# Side-chain replacements in a minibinder against a DUF3783 protein

The target was a DUF3783 domain-containing protein from *Pseudobutyrivibrio*.

Target sequence: MKVYVYNLMFNKIAAATKACSAVGAELVTISKDDIHKSVEHIIGEAKNPKPMKDSSDVITELMIFDGFTSDSLDVFLDAYKQTKAPAIVYKAMVTPINKKWSLTYLYSHLVNEAGH

Starting binder sequence: SNEEVIEELRRVVENPASLLFVFIAKQMINDPPSEPRKMVKEFKREFEENEEHMKMILDLEDLKRIRKVAKKIPDPEKRELFLEIIDFVIKKLQ

This is the structural model for those sequences.
């Protein structure tokens, strides 16, 4: 289980490391140089960085979960909430469909789903 | 080596929230920002904006252990920038 984060404030990173410890997950930071590469490349599953869909959107913050179940995600989110850190608005589980997208396109999809 | 220092940093942390500083060190060593001094200033500003919360979740003894290991960072510029962050936090937690 890995949790990938982009552009999080440092207090949220500290809370996320504590939540990762609760579920036995690893926390990984995403490089700004990778945000237009495919999610599957970013998480180390593919050699080809070219995404099927991409966006020019600026990512304010993003957290993605790789190798999680619904149960392990619930444990992570509860442990994160217990730290009293502010909530992370844009979160997604990695899926067979969305891992083909760039990180920027995934972000824009989440923003659109939230009605922003 | 850089990887040996990063692994030793991880080993000395007892409170998982203090792993924040292991991730900062790993980023500075393996994927340095284009303006590392700006990143240090941003860290200090964010810390001060969230000071009560940061003091609640971080552990001073972890920071002291991190500081001892950080002296082993090979690159003197990266070592000094990282120690500036660590010393700032120690001062706030005391």
């Amino acid at each position: 289980m890995k949790v990938y984060v982009y552009n999080l404030m440092f207090n949220k990173i500290a809370a996320a490391t504590k939540a990762c410890s609760a579920v036995g997950a690893e926390l990984v930071t995403i490089s700004k140089d990778d945000i237009h590469k495919s999610v599957e490349h970013i998480i180390g599953e593919a050699k080809n960085p070219k995404p099927m869909k991409d966006s020019s959107d600026v990512i304010t913050e993003l957290m993605i979960f790789d190798g999680f179940t619904s149960d392990s995600l619930d444990v992570f989110l509860d442990a994160y909430k217990q730290t009293k850190a502010p909530a992370i608005v844009y979160k997604a589980m990695v899926t067979p469909i969305n891992k083909k997208w760039s990180l920027t396109y995934l972000y824009s999809h989440l923003v659109n789903e939230a009605g922003h | 080596s850089n990887e040996e220092v990063i692994e030793e940093l991880r080993r000395v942390v007892e409170n998982p929230a203090s792993l924040l500083f292991v991730f900062i060190a790993k980023q500075m060593i393996n994927d340095p920002p284009s303006e590392p001094r700006k990143m240090v200033k941003e860290f200090k500003r964010e810390f001060e904006e969230n000071e009560e919360h940061m003091k609640m979740i971080l552990d001073l003894e972890d920071l002291k252990r991190i500081r001892k290991v950080a002296k082993k960072i090979p690159d003197p510029e990266k070592r000094e920038l990282f120690l500036e962050i660590i010393d700032f936090v120690i001062k706030k937690l005391q």

All structures and binding outcomes were computational predictions, and none was measured experimentally.

## 1. Position 23

Replacing F with Y at binder position 23 improved predicted binding. On helix 2, F23 had rested against target T17 and L27, whereas Y23 made no lasting contact, so the contacts did not explain the gain. This candidate became the parent sequence, the basis for subsequent replacements.

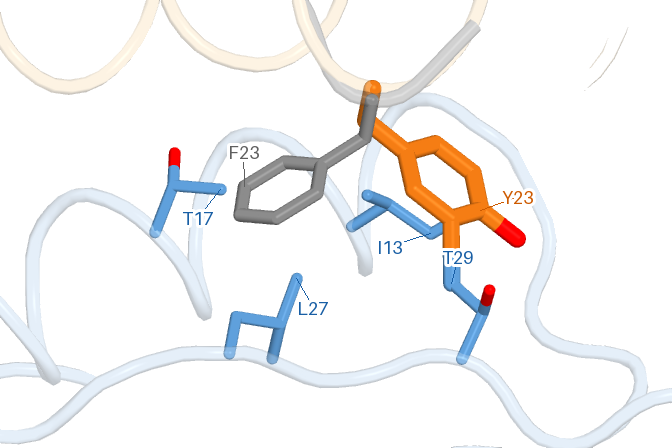
F to Y at position 23, with the old side chain gray, the new one orange, and target I13, T17, L27 and T29 blue. Throughout, dashed lines are the polar contacts of just the one model drawn; some don't hold up in repeat predictions, and the text doesn't count them.

## 2. Positions 43 and 49

Combining F to E at position 43 with E to N at position 49 ranked far worse than the parent sequence. On helix 3, F43 had packed against target F10, while E49 only grazed target M9. The candidate could not be placed reliably on the target. Putting a charge beside an aromatic ring was a plausible cause, although neither replacement was tested alone.

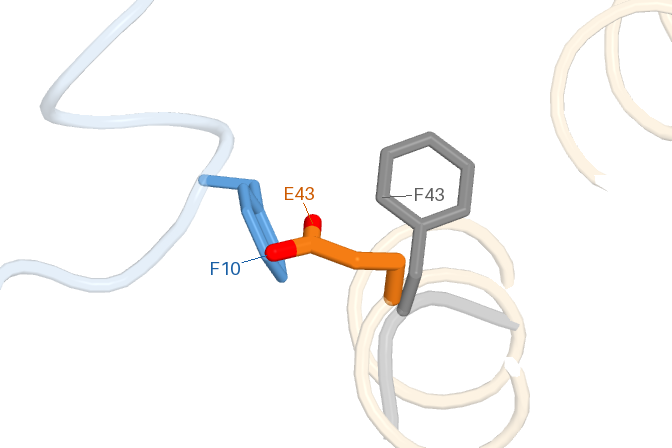
F to E at position 43, overlaid on the parent pose beside target F10.

## 3. Position 31

With D to H at position 31, the binder was predicted to bind more weakly. The loop residue D31 had brushed target S31, and H31 kept no regular contact. A small, acidic side chain may have suited the serine hydroxyl better, but so faint a contact offered little evidence.

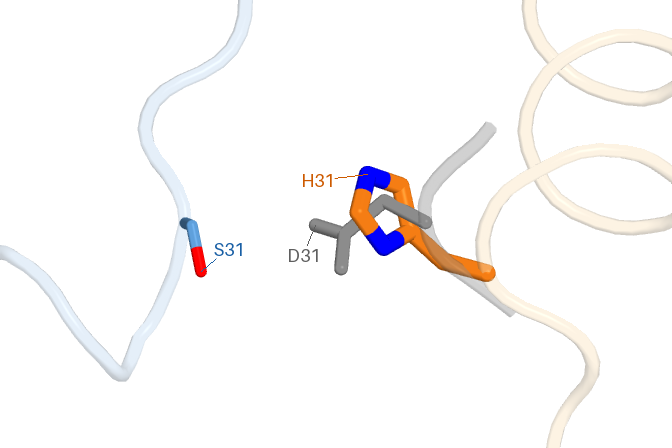
D to H at position 31, with target S31.

## 4. Position 46

Predicted binding was greatly reduced by F in place of E at position 46. From helix 3, E46 had lain against target M9 and F10 and hydrogen-bonded to the F10 backbone. Phenylalanine's side chain cannot form that bond, which may explain why no dependable binding arrangement emerged.

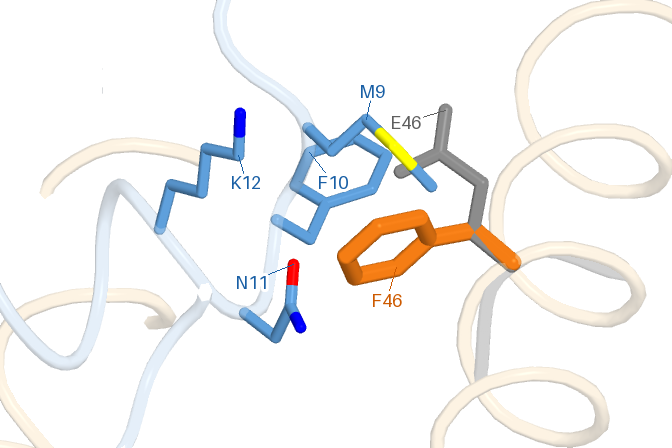
E to F at position 46, superimposed on the parent pose with target M9, F10, N11 and K12.

## 5. Position 46

The candidate with E to K at position 46 ranked worse. K46 only skimmed target M9, losing both the packing against target F10 and the bond to its backbone. Lysine is long and polar like glutamate, but it donates hydrogen bonds, which suggested that this site needed an acceptor.

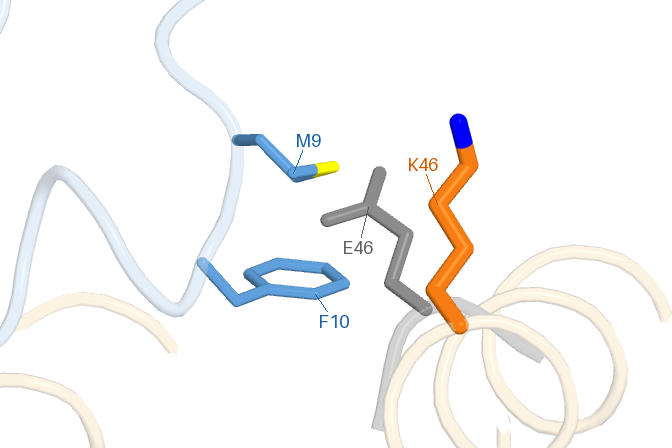
E to K at position 46, near target M9 and F10.

## 6. Positions 20 and 43

Together, L to I at position 20 and F to I at position 43 sharply reduced predicted binding. L20 on helix 2 had covered target F10, I13 and A14, with binder F43 also meeting F10. The modelled complex became uncertain. Both positions stayed hydrophobic, so shape probably mattered at one or both.

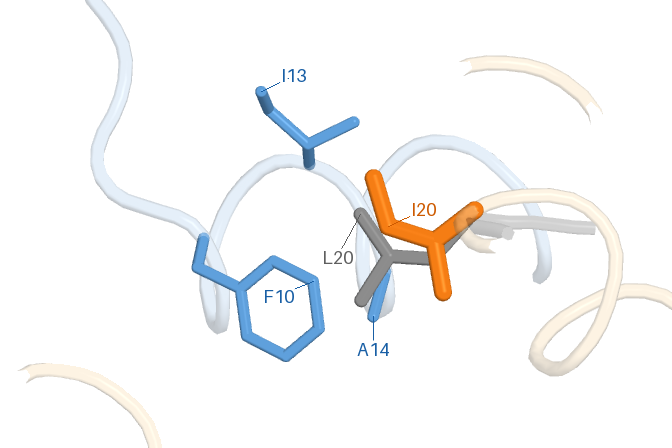
L to I at position 20, with target F10, I13 and A14.

## 7. Positions 17 and 53

A candidate carrying A to N at position 17 and H to I at position 53 ranked far worse. Binder A17 had sat against target A14, while H53 had packed against target K84 and A85 and hydrogen-bonded to the backbone of T83 and A85. No trustworthy placement remained. Isoleucine's inability to make those bonds may have contributed, as may the added polarity at position 17.

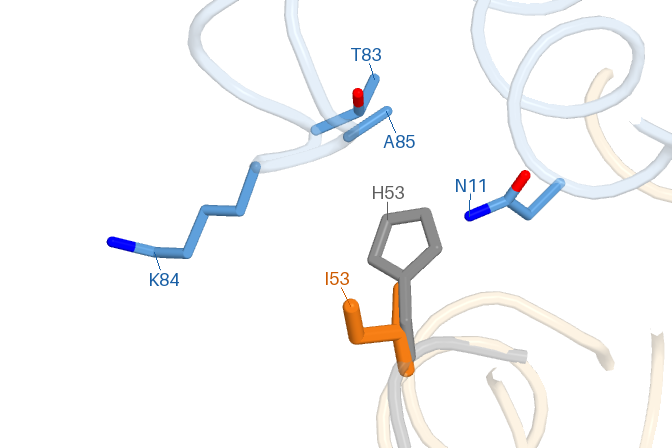
H to I at position 53, laid onto the parent pose with target N11, T83, K84 and A85.

## 8. Positions 43 and 57

With F to I at position 43 and I to K at position 57, the binder was predicted to bind much more weakly. These helix 3 residues had met target F10 and A14, respectively, and the candidate's orientation was unresolved. Losing the aromatic ring or bringing a charge to a nonpolar contact could each have been responsible.

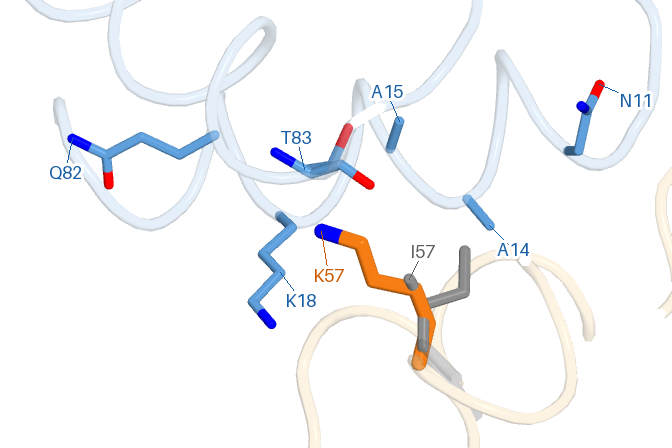
I to K at position 57, overlaid on the parent pose near target N11, A14, A15 and K18.

## 9. Position 56

Changing M to E at position 56 reduced predicted binding. M56 on helix 3 had lain along target K84, which E56 hardly reached. Opposite charges might have seemed a natural match, but lysine also has a long hydrocarbon stem, and methionine probably made better use of it.

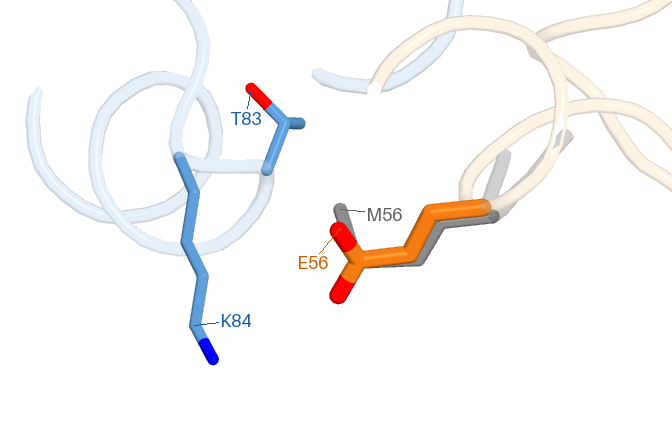
M to E at position 56, beside target T83 and K84.

## 10. Positions 16 and 19

The pairing of P to T at position 16 and L to S at position 19 ranked worse. On helix 2, P16 had contacted target K18 and S21 and made a backbone hydrogen bond to target T17, against which L19 also packed. Both new residues made only glancing contacts. Elsewhere, binder Y23 gained a hydrogen bond to target T29, but L20 lost target F10. The lost contacts apparently outweighed the new bond.

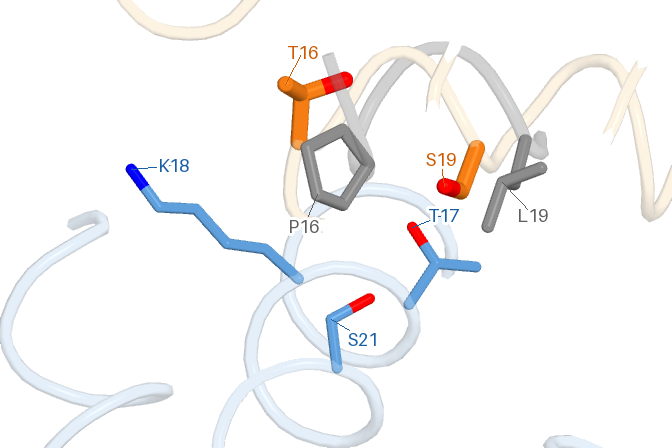
P to T at position 16 and L to S at position 19, with target T17, K18 and S21.

## 11. Position 43

Predicted binding was strongly reduced by F to W at position 43. F43 had leaned on target F10, but with W43 the binder had no convincing placement. Aromatic character alone was therefore insufficient, perhaps because the larger ring did not fit.

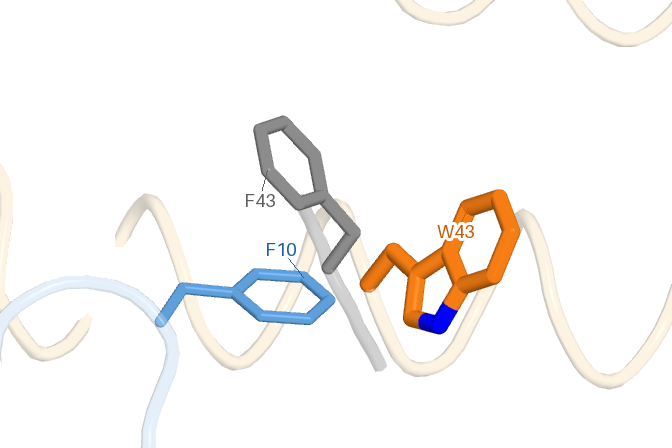
F to W at position 43, next to target F10.

## 12. Positions 20 and 53

Introducing L to G at position 20 with H to F at position 53 gave a candidate that ranked far worse. Its bound geometry was unclear. Glycine removed the side chain that had covered target F10, I13 and A14, and it tends to destabilize helices. Phenylalanine could not reproduce histidine's bonds to the backbone of target T83 and A85. Either loss might have sufficed.

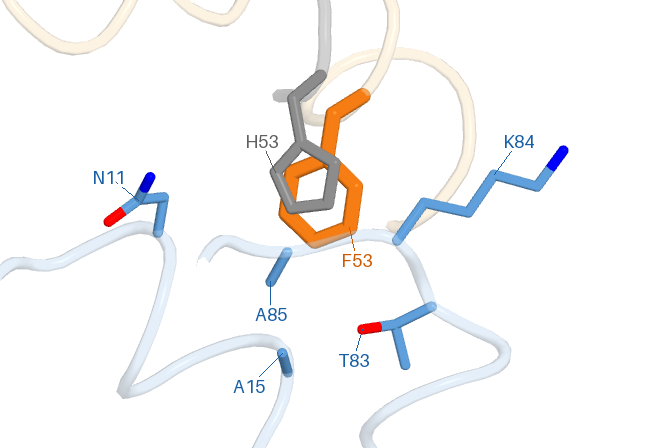
H to F at position 53, with target N11, A15, T83, K84 and A85.

## 13. Position 23

With Y to V at position 23, the binder was predicted to bind much more tightly. Y23 had lacked a consistent partner, whereas V23 nestled against target I13 and L27. A compact, branched side chain seemed to fit these aliphatic residues better than either aromatic ring had. This candidate became the parent sequence.

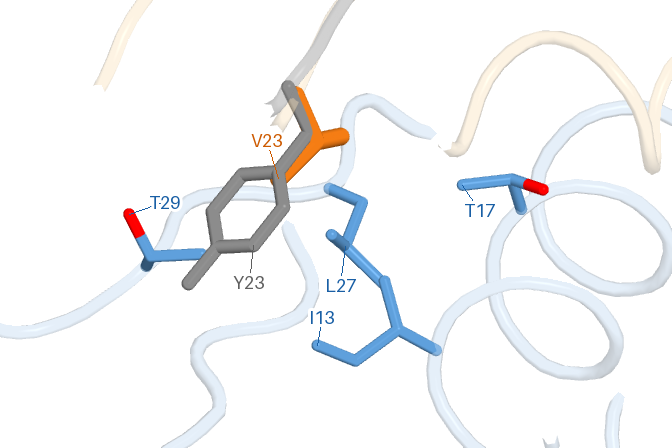
Y to V at position 23, among target I13, T17, L27 and T29.

## 14. Positions 33 and 42

The combination of P to V at position 33 and E to R at position 42 improved predicted binding. Neither original residue had engaged the target consistently. In the loop, V33 now packed against target K32 and D33, and nearby binder E35 gained a salt bridge to K32. On helix 3, R42 hydrogen-bonded to the backbone of target L8 and lay against target F10, a pairing suited to arginine's polar tip and long stem. The contributions could not be separated, and both replacements entered the parent sequence.

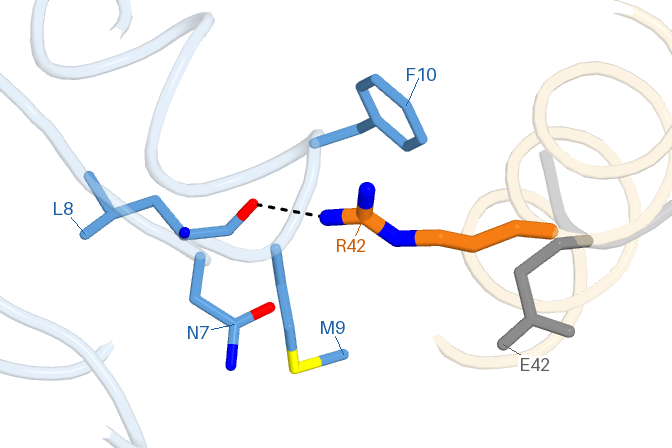
E to R at position 42, with target N7, L8, M9 and F10.

## 15. Position 46

The replacement of E to W at position 46 ranked far worse. E46 had still held target M9 and F10, including the backbone hydrogen bond, and with W46 no reliable complex was predicted. Like phenylalanine, tryptophan added bulk and removed the acceptor, probably at a similar cost.

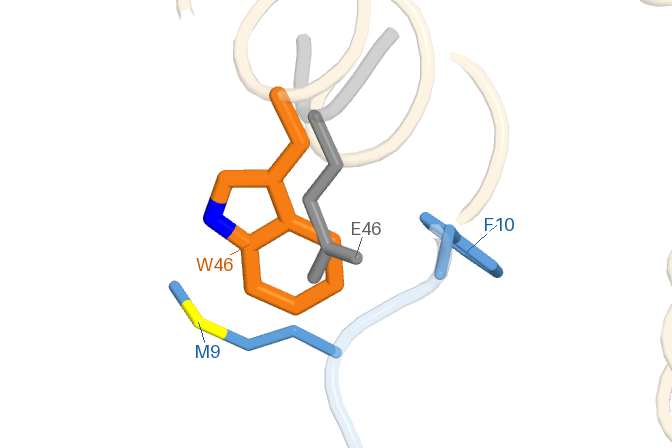
E to W at position 46, beside target M9 and F10.

## 16. Positions 17 and 54

A candidate with A to T at position 17 and M to F at position 54 ranked better. Binder A17 had only brushed target A14, T17 and K18, while the slightly larger threonine packed against A14 and K18. On helix 3, F54 kept methionine's contact with target N11 and also reached the aromatic target F10.

Elsewhere, binder H53 took over from N50 in packing against and hydrogen-bonding to target N11, and V33 gained a backbone hydrogen bond to target K32. Fuller packing at either replaced position may have helped, and both replacements were carried into the parent sequence.

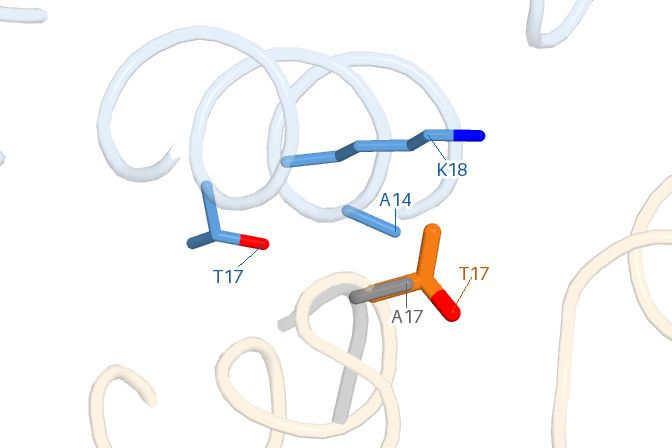
A to T at binder position 17, with target A14, T17 and K18.

## 17. Position 46

Changing E to L at position 46 greatly reduced predicted binding. Where E46 had gripped target M9 and F10, L46 left the binder's position in doubt. Leucine is close to glutamate in size, so bulk alone was an unlikely explanation. Loss of the hydrogen bond to the target F10 backbone fitted all four replacements at this position.

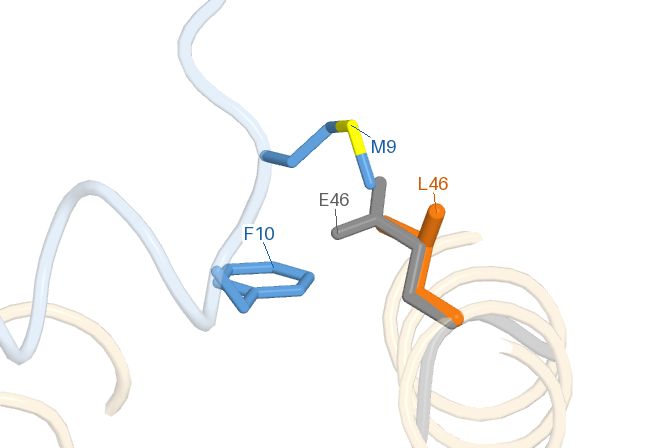
E to L at position 46, near target M9 and F10.

## 18. Position 24

With I to Q at position 24, the binder was predicted to bind far more weakly. I24 on helix 2 had pressed against target F10, and the candidate had no well-defined bound arrangement. A polar amide was probably a poor substitute beside that ring.

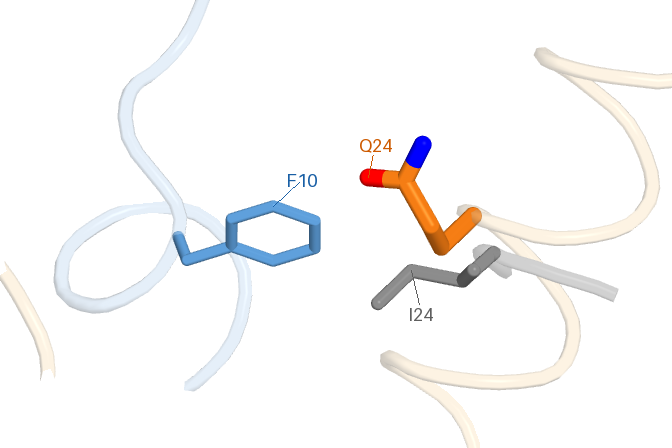
I to Q at position 24, next to target F10.

## What the predictions favored

Candidate 16 was the best overall and ranked far better than the start. It differed from the starting binder by carrying T17, V23, V33, R42 and F54.

Final binder sequence: SNEEVIEELRRVVENPTSLLFVVIAKQMINDPVSEPRKMVKRFKREFEENEEHFKMILDLEDLKRIRKVAKKIPDPEKRELFLEIIDFVIKKLQ

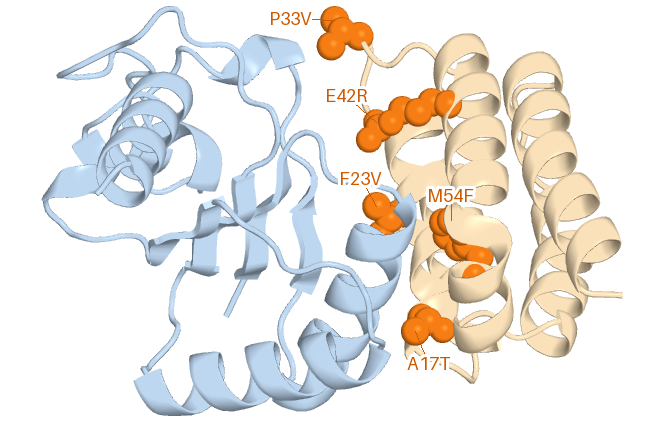
The whole final complex, with the target pale blue, the binder pale orange, and side chains that differ from the start as orange spheres.

The predictions favored a closely fitted hydrophobic surround for target F10, supplied by binder L20, I24, F43 and F54, and a compact V23 against target I13 and L27. They also favored polar side chains that reached the target backbone. The evidence was strongest for E46, bonded to target F10, while R42 at target L8 and H53 at target T83 and A85 were varied only in pairs of replacements.

Around this core, the preferred binder packed P16, T17 and L19 against the target helix spanning A14 to S21, and placed a nonpolar M56 along target K84. Its loop met target S31 to D33 with a small acidic D31, a nonpolar V33 and a salt-bridging E35.

The predictions argued against hydrophobic or positive residues at binder position 46, tryptophan at 43, glutamine at 24, aromatic rings at 23, histidine at 31 and glutamate at 56. Paired replacements also suggested, less directly, keeping P16, L19, L20 and H53.